Substitutions in a nanobody against a Sphingobium antidote protein

The target is the addiction module antidote protein from Sphingobium: MMTIELTRFDAAAYLTEAEDQADLLAEALATGDVHVITQAIGIVARAHGMTELAQETGIKRQQLYRVLGPEGNPTLGTMLKLLPALGLRMRIEAAA

The starting nanobody, numbered sequentially along its chain: EVQLVESGGGLVQAGGSLRLSCVASGIKVESNAMAWYRQPPGNERDWVATIFIRFIFYADSVKGRFTVSRDNAKNTLYLQMNSLEPEDTATYYCWDYFFPIWGQGTLVTVSS

Modelled complex:
């Protein structure tokens, strides 16, 4: 609660295209690692704009930083709010 | 406990090269979003580069001159700095976005 900006991803300025954002998330999801996936969502959220995302989802900006930070493990419910606001959706594919 | 230890800094002439290392413990460099930052004397920290999974991003001021890499077996992040200029003089830090901690830094001085 001491600050409203817990982490910063300066590369977000270089990740503005939806295609690049989707590629990053797909790569992270393929790892099966919640830690990696949470970081990837946080990166895309910062590229979108955390203030805008908070407004669109109804999640407070500080909560977004906490949920997508080092101790974060966003719930499925949270994911279902975040992804549409980011212009993204989940698709399930059969494994080989 | 998460720790980041930078090394490899020193005095080098303009046009020279230097490779910095960041040895990590408590996290895995292969799976974390990690970055290099630098703090010139008397100035704020500036972003240099970021690596996350297979994606690598560079600040415009270092693009083409600096290369980030990692050795997953040694849990070490590298910054290869080529064509160094006096304005590259700074304390260089590695950074872990998931556990937002700073290492102690390593000083790079580029003389003309």
């Amino acid at each position: 609660m001491m600050t409203i900006e817990l982490t910063r991803f300066d590369a977000a300025a270089y990740l503005t295209e939806a295609e690049d954002q989707a590629d990053l998330l797909a790569e992270a999801l393929a790892t099966g690692d919640v830690h990696v996936i949470t970081q990837a969502i946080g990166i895309v959220a910062r590229a979108h704009g955390m203030t805008e995302l908070a407004q669109e989802t109804g999640i407070k900006r500080q909560q977004l930083y906490r949920v997508l930070g080092p101790e974060g493990n966003p719930t499925l419910g949270t994911m279902l709010k975040l992804l549409p606001a980011l212009g993204l959706r989940m698709r399930i594919e059969a494994a080989a | 406990e998460v720790q980041l230890v930078e090394s490899g800094g020193g005095l080098v002439q303009a046009g020279g090269s230097l490779r910095l290392s960041c040895v990590a413990s408590g996290i895995k460099v292969e799976s974390n979003a990690m970055a290099w930052y630098r703090q010139p004397p008397g100035n704020e920290r500036d972003w240099v580069a970021t690596i996350f999974i297979r994606f690598i991003f560079y600040a415009d001021s270092v693009k083409g001159r600096f290369t980030v890499s990692r050795d997953n077996a040694k849990n070490t992040l590298y910054l290869q700095m080529n064509s160094l200029e006096p304005e590259d003089t700074a304390t260089y830090y590695c950074w872990d976005y998931f556990f937002p901690i700073w290492g102690q830094g390593t000083l790079v001085t580029v003389s003309s």

All structures and binding outcomes here are predicted from models, not measured.

1. F98L and F99Y alter CDR3, where both phenylalanines lie against target Pro70 and Phe98 also meets Gln39. Predicted binding is stronger, and this becomes the working design. The new residues keep those contacts, Leu98 adds target Gly69, and the backbone of binder Tyr58 hydrogen-bonds to target Tyr14. Leucine may fit the loop better, though either substitution could be responsible.

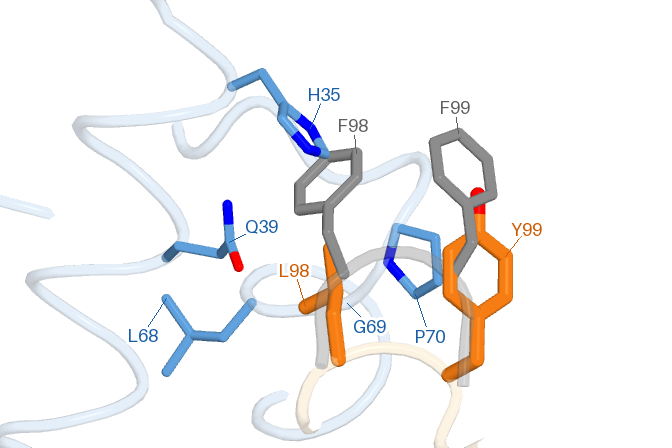
F98L and F99Y near target Gln39, Gly69 and Pro70, with old side chains gray, new ones orange and target residues blue. Throughout, dashed lines are the polar contacts of just the one model drawn; a bond that most other predictions lack is treated as absent in the text.

2. A33L changes a CDR1 residue whose backbone bonds to target Gln39, while F55I replaces a CDR2 ring resting on target Asp23, Leu24 and Glu27. Predicted binding is about the same, so neither is kept. The backbone bond survives, but Ile55 reaches only Leu24. New hydrogen bonds to the target backbone at Thr7 and Ala11 may offset the lost packing.

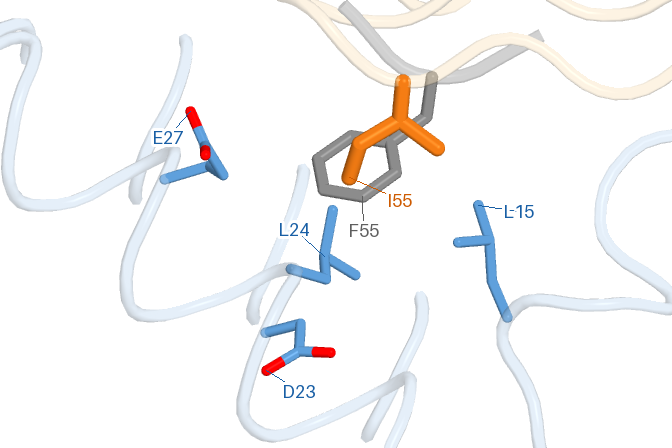
F55I beside target Asp23, Leu24 and Glu27.

3. N32S shortens a CDR1 residue that grazes target Gln39, and F52V replaces a CDR2 ring nestled among target Leu24, Val36, Gln39, Ala40 and Ile43. The result is a large predicted loss, and both are discarded. The model cannot place this binder reliably. Valine is plausibly too small to fill that mostly hydrophobic site.

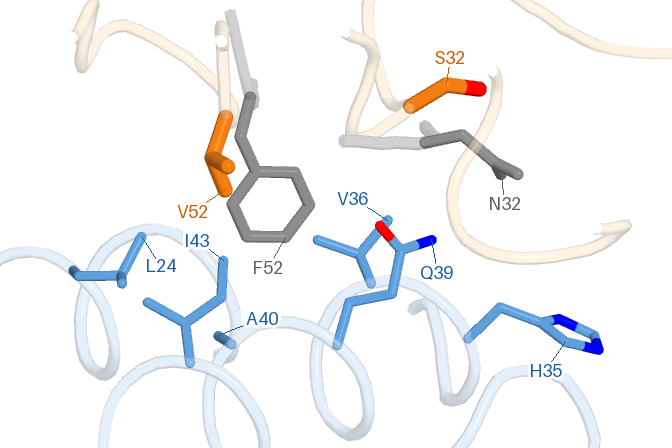
F52V and N32S with target Leu24, His35, Val36, Gln39, Ala40 and Ile43.

4. L98Y and P100D return to CDR3, where Leu98 touches target Gln39, Gly69 and Pro70, and Pro100 has no consistent partner. This variant is expected to be a stronger binder and becomes the working design. Tyr98 spans target His35, Gln39 and Pro70 and hydrogen-bonds to the Glu71 backbone, whereas Asp100 only brushes Leu6 and Thr7. Tyrosine's reach offers the likelier explanation, although removing proline could also help the loop.

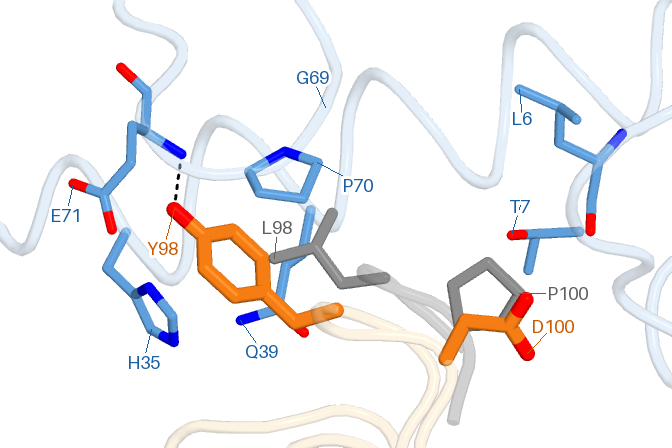
L98Y and P100D with target Leu6, Thr7, His35, Gln39, Pro70 and Glu71.

5. I53L changes a CDR2 residue touching target Leu24, Glu27 and Ala28. Y97F removes the hydroxyl from a CDR3 ring that contacts target Thr7, Phe9 and Ile43 and hydrogen-bonds to Arg46. Predicted binding is weaker, and the working design stands. Leu53 trades Leu24 for Val36, while Phe97 loses Thr7 and the hydrogen bond. Either change could account for the cost.

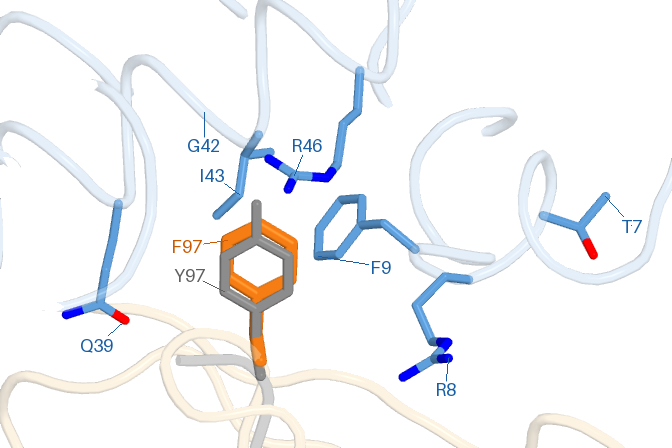
Y97F among target Thr7, Phe9, Ile43 and Arg46.

6. F52D puts a carboxylate where the binder's ring meets target Leu24, Val36, Ala40 and Ile43. Alongside it, Y58W enlarges a CDR2 residue in faint contact with target Tyr14. Predicted binding is far weaker, and the pair is dropped. No dependable arrangement of the complex emerges, probably because burying a charge among nonpolar side chains is expensive.

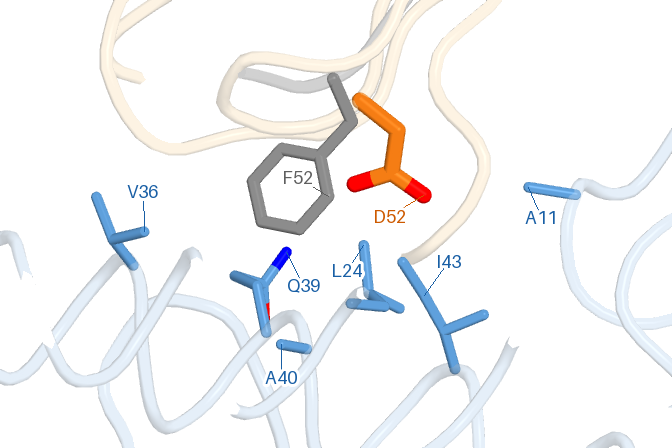
F52D amid target Leu24, Val36, Ala40 and Ile43.

7. F52L offers the same hydrophobic site an aliphatic side chain, and W95D replaces a CDR3 ring lying against target Thr7 and Arg8. The variant is expected to be a much weaker binder and is set aside. Leu52 retains only Leu24. Asp95 forms a salt bridge with Arg8, but the binder shifts and CDR1 loses its hydrogen bonds to target His35 and Gln39. Hydrophobicity alone may be insufficient at 52, though two rings are lost together here.

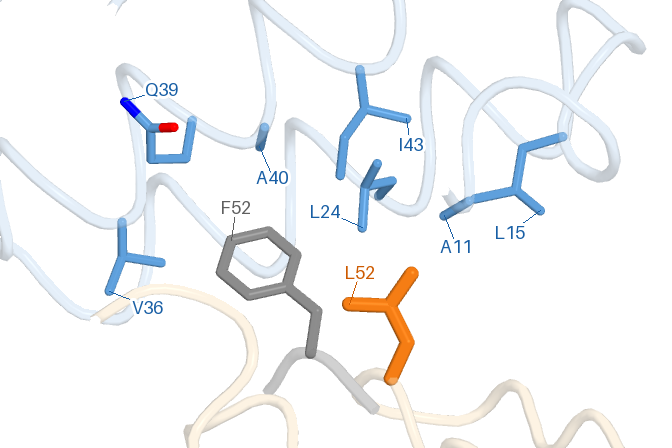
F52L with target Leu24, Val36, Gln39, Ala40 and Ile43.

8. F52Y adds a hydroxyl to the ring in that site, while Y97P removes the binder's ring beside target Thr7, Phe9, Ile43 and Arg46. A large predicted loss follows, and neither is retained. The model settles on no trustworthy complex. The hydroxyl may lack room or a partner, and proline may distort CDR3.

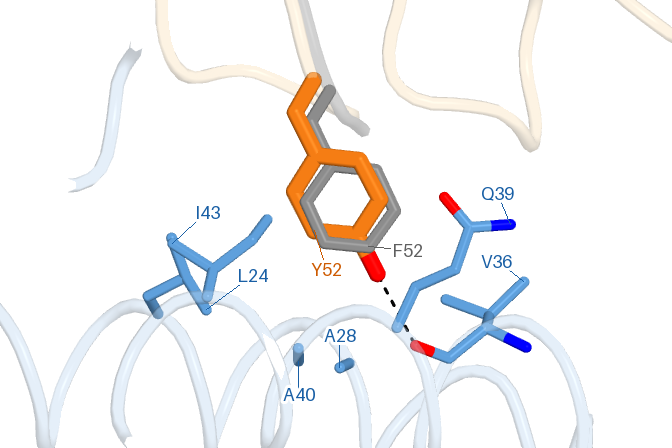
F52Y with target Leu24, Val36, Gln39, Ala40 and Ile43.

9. F55W enlarges the ring over target Asp23, Leu24 and Glu27, and Y97G strips away the side chain facing target Phe9, Ile43 and Arg46. Predicted binding is essentially unchanged, as is the working design. Trp55 extends to target Leu15 and Asp20 and hydrogen-bonds to Glu27. Gly97 makes no lasting contact, and the framework lets go of target Asp10. Gains and losses may cancel, but Tyr97 is evidently replaceable in this context.

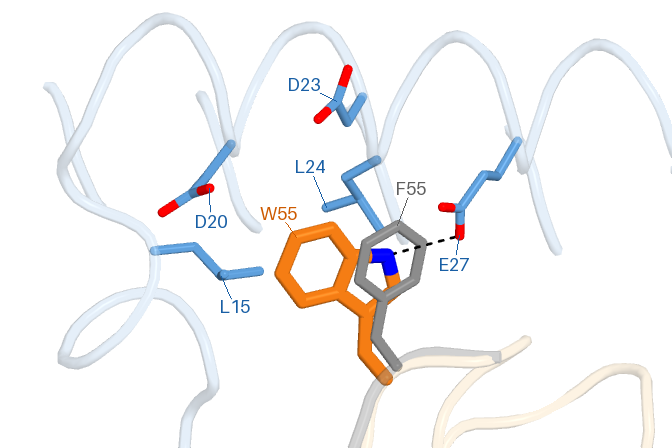
F55W against target Leu15, Asp20, Asp23, Leu24 and Glu27.

10. S31W enlarges a CDR1 residue whose backbone bonds to target Gln39, and R54E reverses the charge of a CDR2 residue salt-bridged to target Glu27. Predicted binding is weaker, so both are left behind. Trp31 keeps the backbone bond and gains target Val36, but Glu54 now sits close to Glu27. Replacing attraction with repulsion is the likely cost.

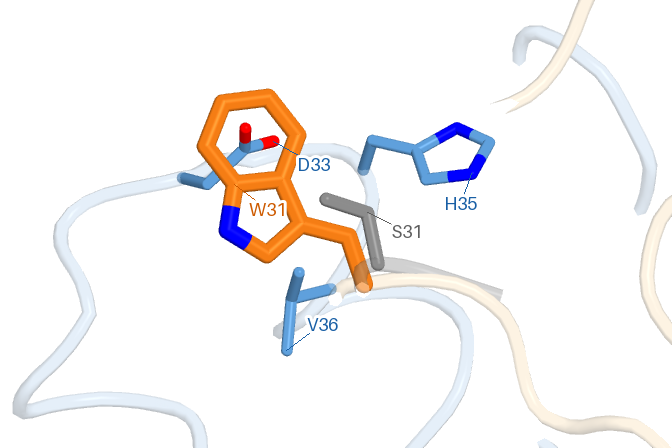
S31W near target Asp33, His35 and Val36.

11. S31K gives a positive charge to the position backbone-bonded to target Gln39, while T50A trims a CDR2 residue touching target Phe9 and Ala11. This brings a predicted gain, and both enter the working design. Lys31 keeps the backbone bond, lies along target Val36 and forms a salt bridge with Asp33. Ala50 retains Phe9, which binder Ala33 and Trp95 now also reach. Charge pairing and a closer fit around Phe9 may both contribute.

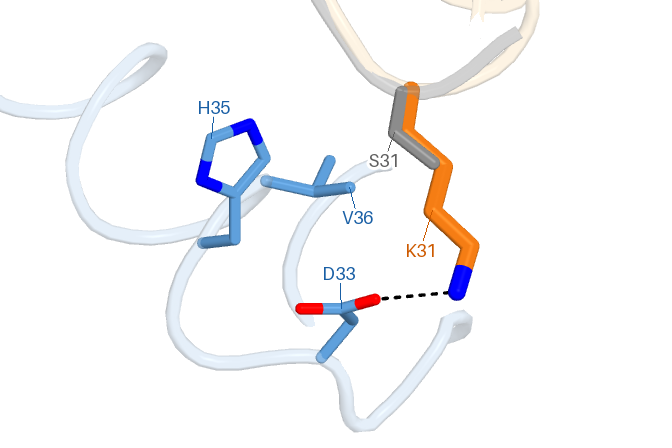
S31K near target Asp33, His35 and Val36.

12. N32Y replaces an asparagine now hydrogen-bonded to target His35, and W95Q removes the ring against target Thr7 and Phe9. The variant is expected to be a weaker binder and is not kept. Tyr32 leans on target Gln39 without the His35 bond, and Gln95 scarcely reaches Arg8. Binder Tyr37 also loses its bond to target Asp10. The new side chains seem to return less than the old ones supplied.

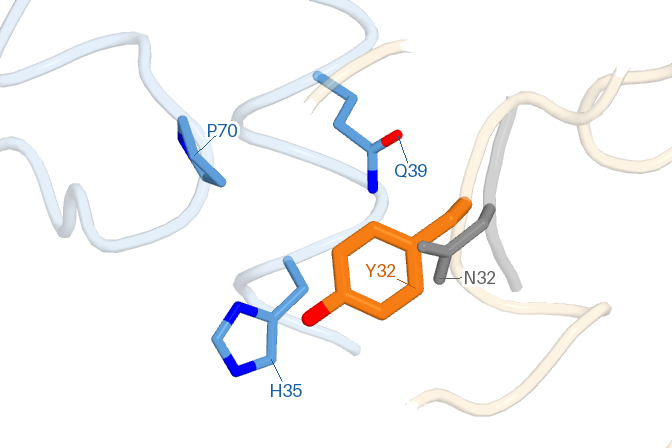
N32Y with target His35, Gln39 and Pro70.

13. N32S shortens the partner of target His35, while Y97F alters a ring now touching target Thr7, Phe9, Gln39 and Ile43. The outcome is a predicted loss, leaving the working design in place. Ser32 appears too short to bond to His35, and Phe97 exchanges Thr7 for Gly42 and Arg46. Binder Tyr98 moves its backbone-directed bond from target Glu71 to Gly69. Since N32S appears here without the collapse of trial 3, F52V looks the main cause there.

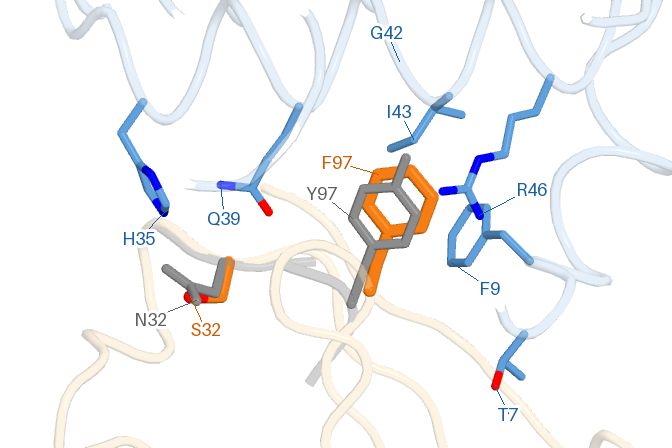
Y97F and N32S with target Thr7, Phe9, His35, Gln39, Ile43 and Arg46.

14. Y97E places an acid at the position facing target Phe9 and Ile43, and Y98F removes the hydroxyl from the ring bonded to the target's Glu71 backbone. Predicted binding is much weaker, and both are discarded. Glu97 pairs with target Arg46 but also approaches Asp10, which loses its framework contacts. Phe98 still packs but lacks the hydrogen bond. Repulsion and that missing bond probably outweigh the salt bridge.

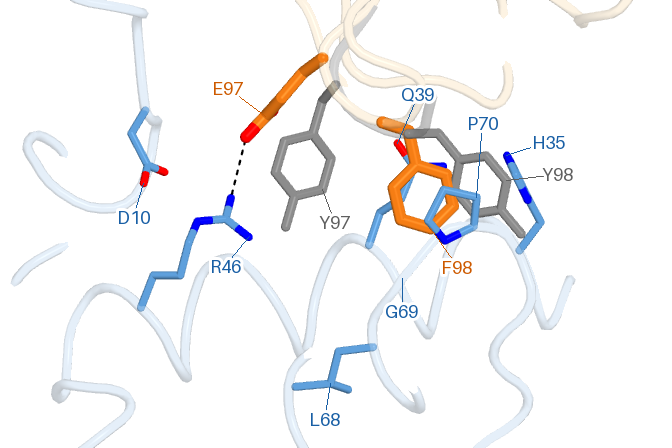
Y98F and Y97E with target Asp10, His35, Gln39, Arg46 and Pro70.

15. A33S changes a residue that touches target Phe9 and bonds to Gln39 through its backbone, while Y97R makes the position beside target Phe9 and Ile43 basic. There is no appreciable predicted change, and neither is adopted. Ser33 keeps only the backbone bond. Arg97 bonds to the Phe9 backbone and forms a salt bridge with target Asp10, but sits near Arg46. With opposite charges nearby, the target seems to offer either sign both attraction and repulsion.

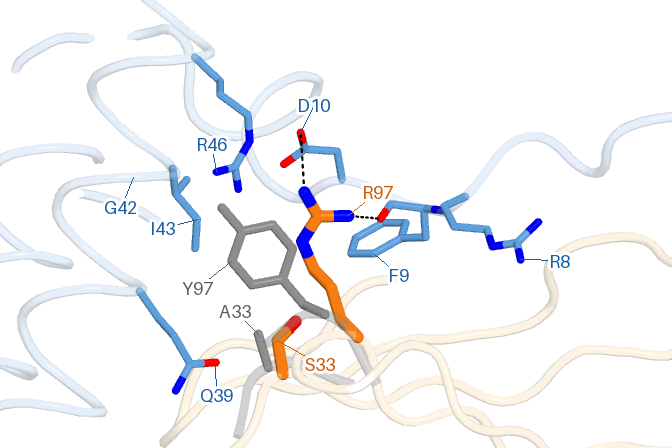
Y97R and A33S with target Phe9, Asp10, Gln39 and Arg46.

16. F55N replaces the ring over target Asp23, Leu24 and Glu27, and Y99Q changes a residue now hydrogen-bonded to target Glu71. The predicted loss is large, so the working design stays. Asn55 bonds to Glu27 but gives up the packing, and Gln99 merely touches target Pro70. Since isoleucine and tryptophan were tolerated at 55, lost nonpolar surface is a plausible cause, alongside the missing Glu71 bond.

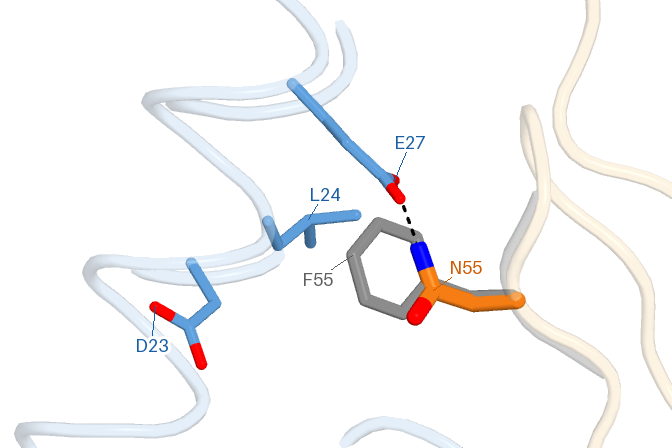
F55N beside target Asp23, Leu24 and Glu27.

The best design comes from trial 11 and carries S31K, T50A, F98Y, F99Y and P100D. It has a confidently modelled interface and is expected to be a much stronger binder than the start.

Its sequence: EVQLVESGGGLVQAGGSLRLSCVASGIKVEKNAMAWYRQPPGNERDWVAAIFIRFIFYADSVKGRFTVSRDNAKNTLYLQMNSLEPEDTATYYCWDYYYDIWGQGTLVTVSS

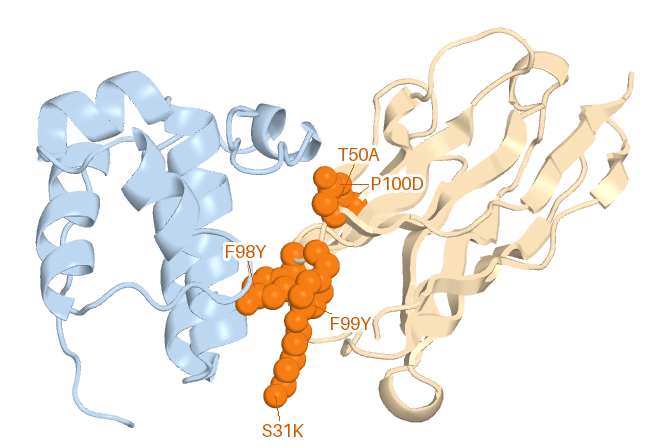
The final complex, with the target pale blue, the binder pale orange and side chains that differ from the start as orange spheres.

The predictions favor phenylalanine at binder position 52, among target Leu24, Val36, Ala40 and Ile43. Every replacement accompanied a large predicted loss, although none was tested alone. Around it, they favor hydrophobic residues at 53 and 55, and positive charges at 31 and 54 facing target Asp33 and Glu27. Asn32 supplies a hydrogen bond to target His35, while a small residue at 50 and tryptophan at 95 suit target Phe9. Framework Tyr37 and Trp47 hold target Asp10.

In CDR3, the models prefer tyrosines at 98 and 99, which hydrogen-bond to target Glu71. Position 97 is less clear-cut: tyrosine remains, but variants with glycine or arginine held level. The changes to avoid, on these paired results, are acids at 52, 54 or 97, proline at 97, and polar replacements for the rings at 55 and 95.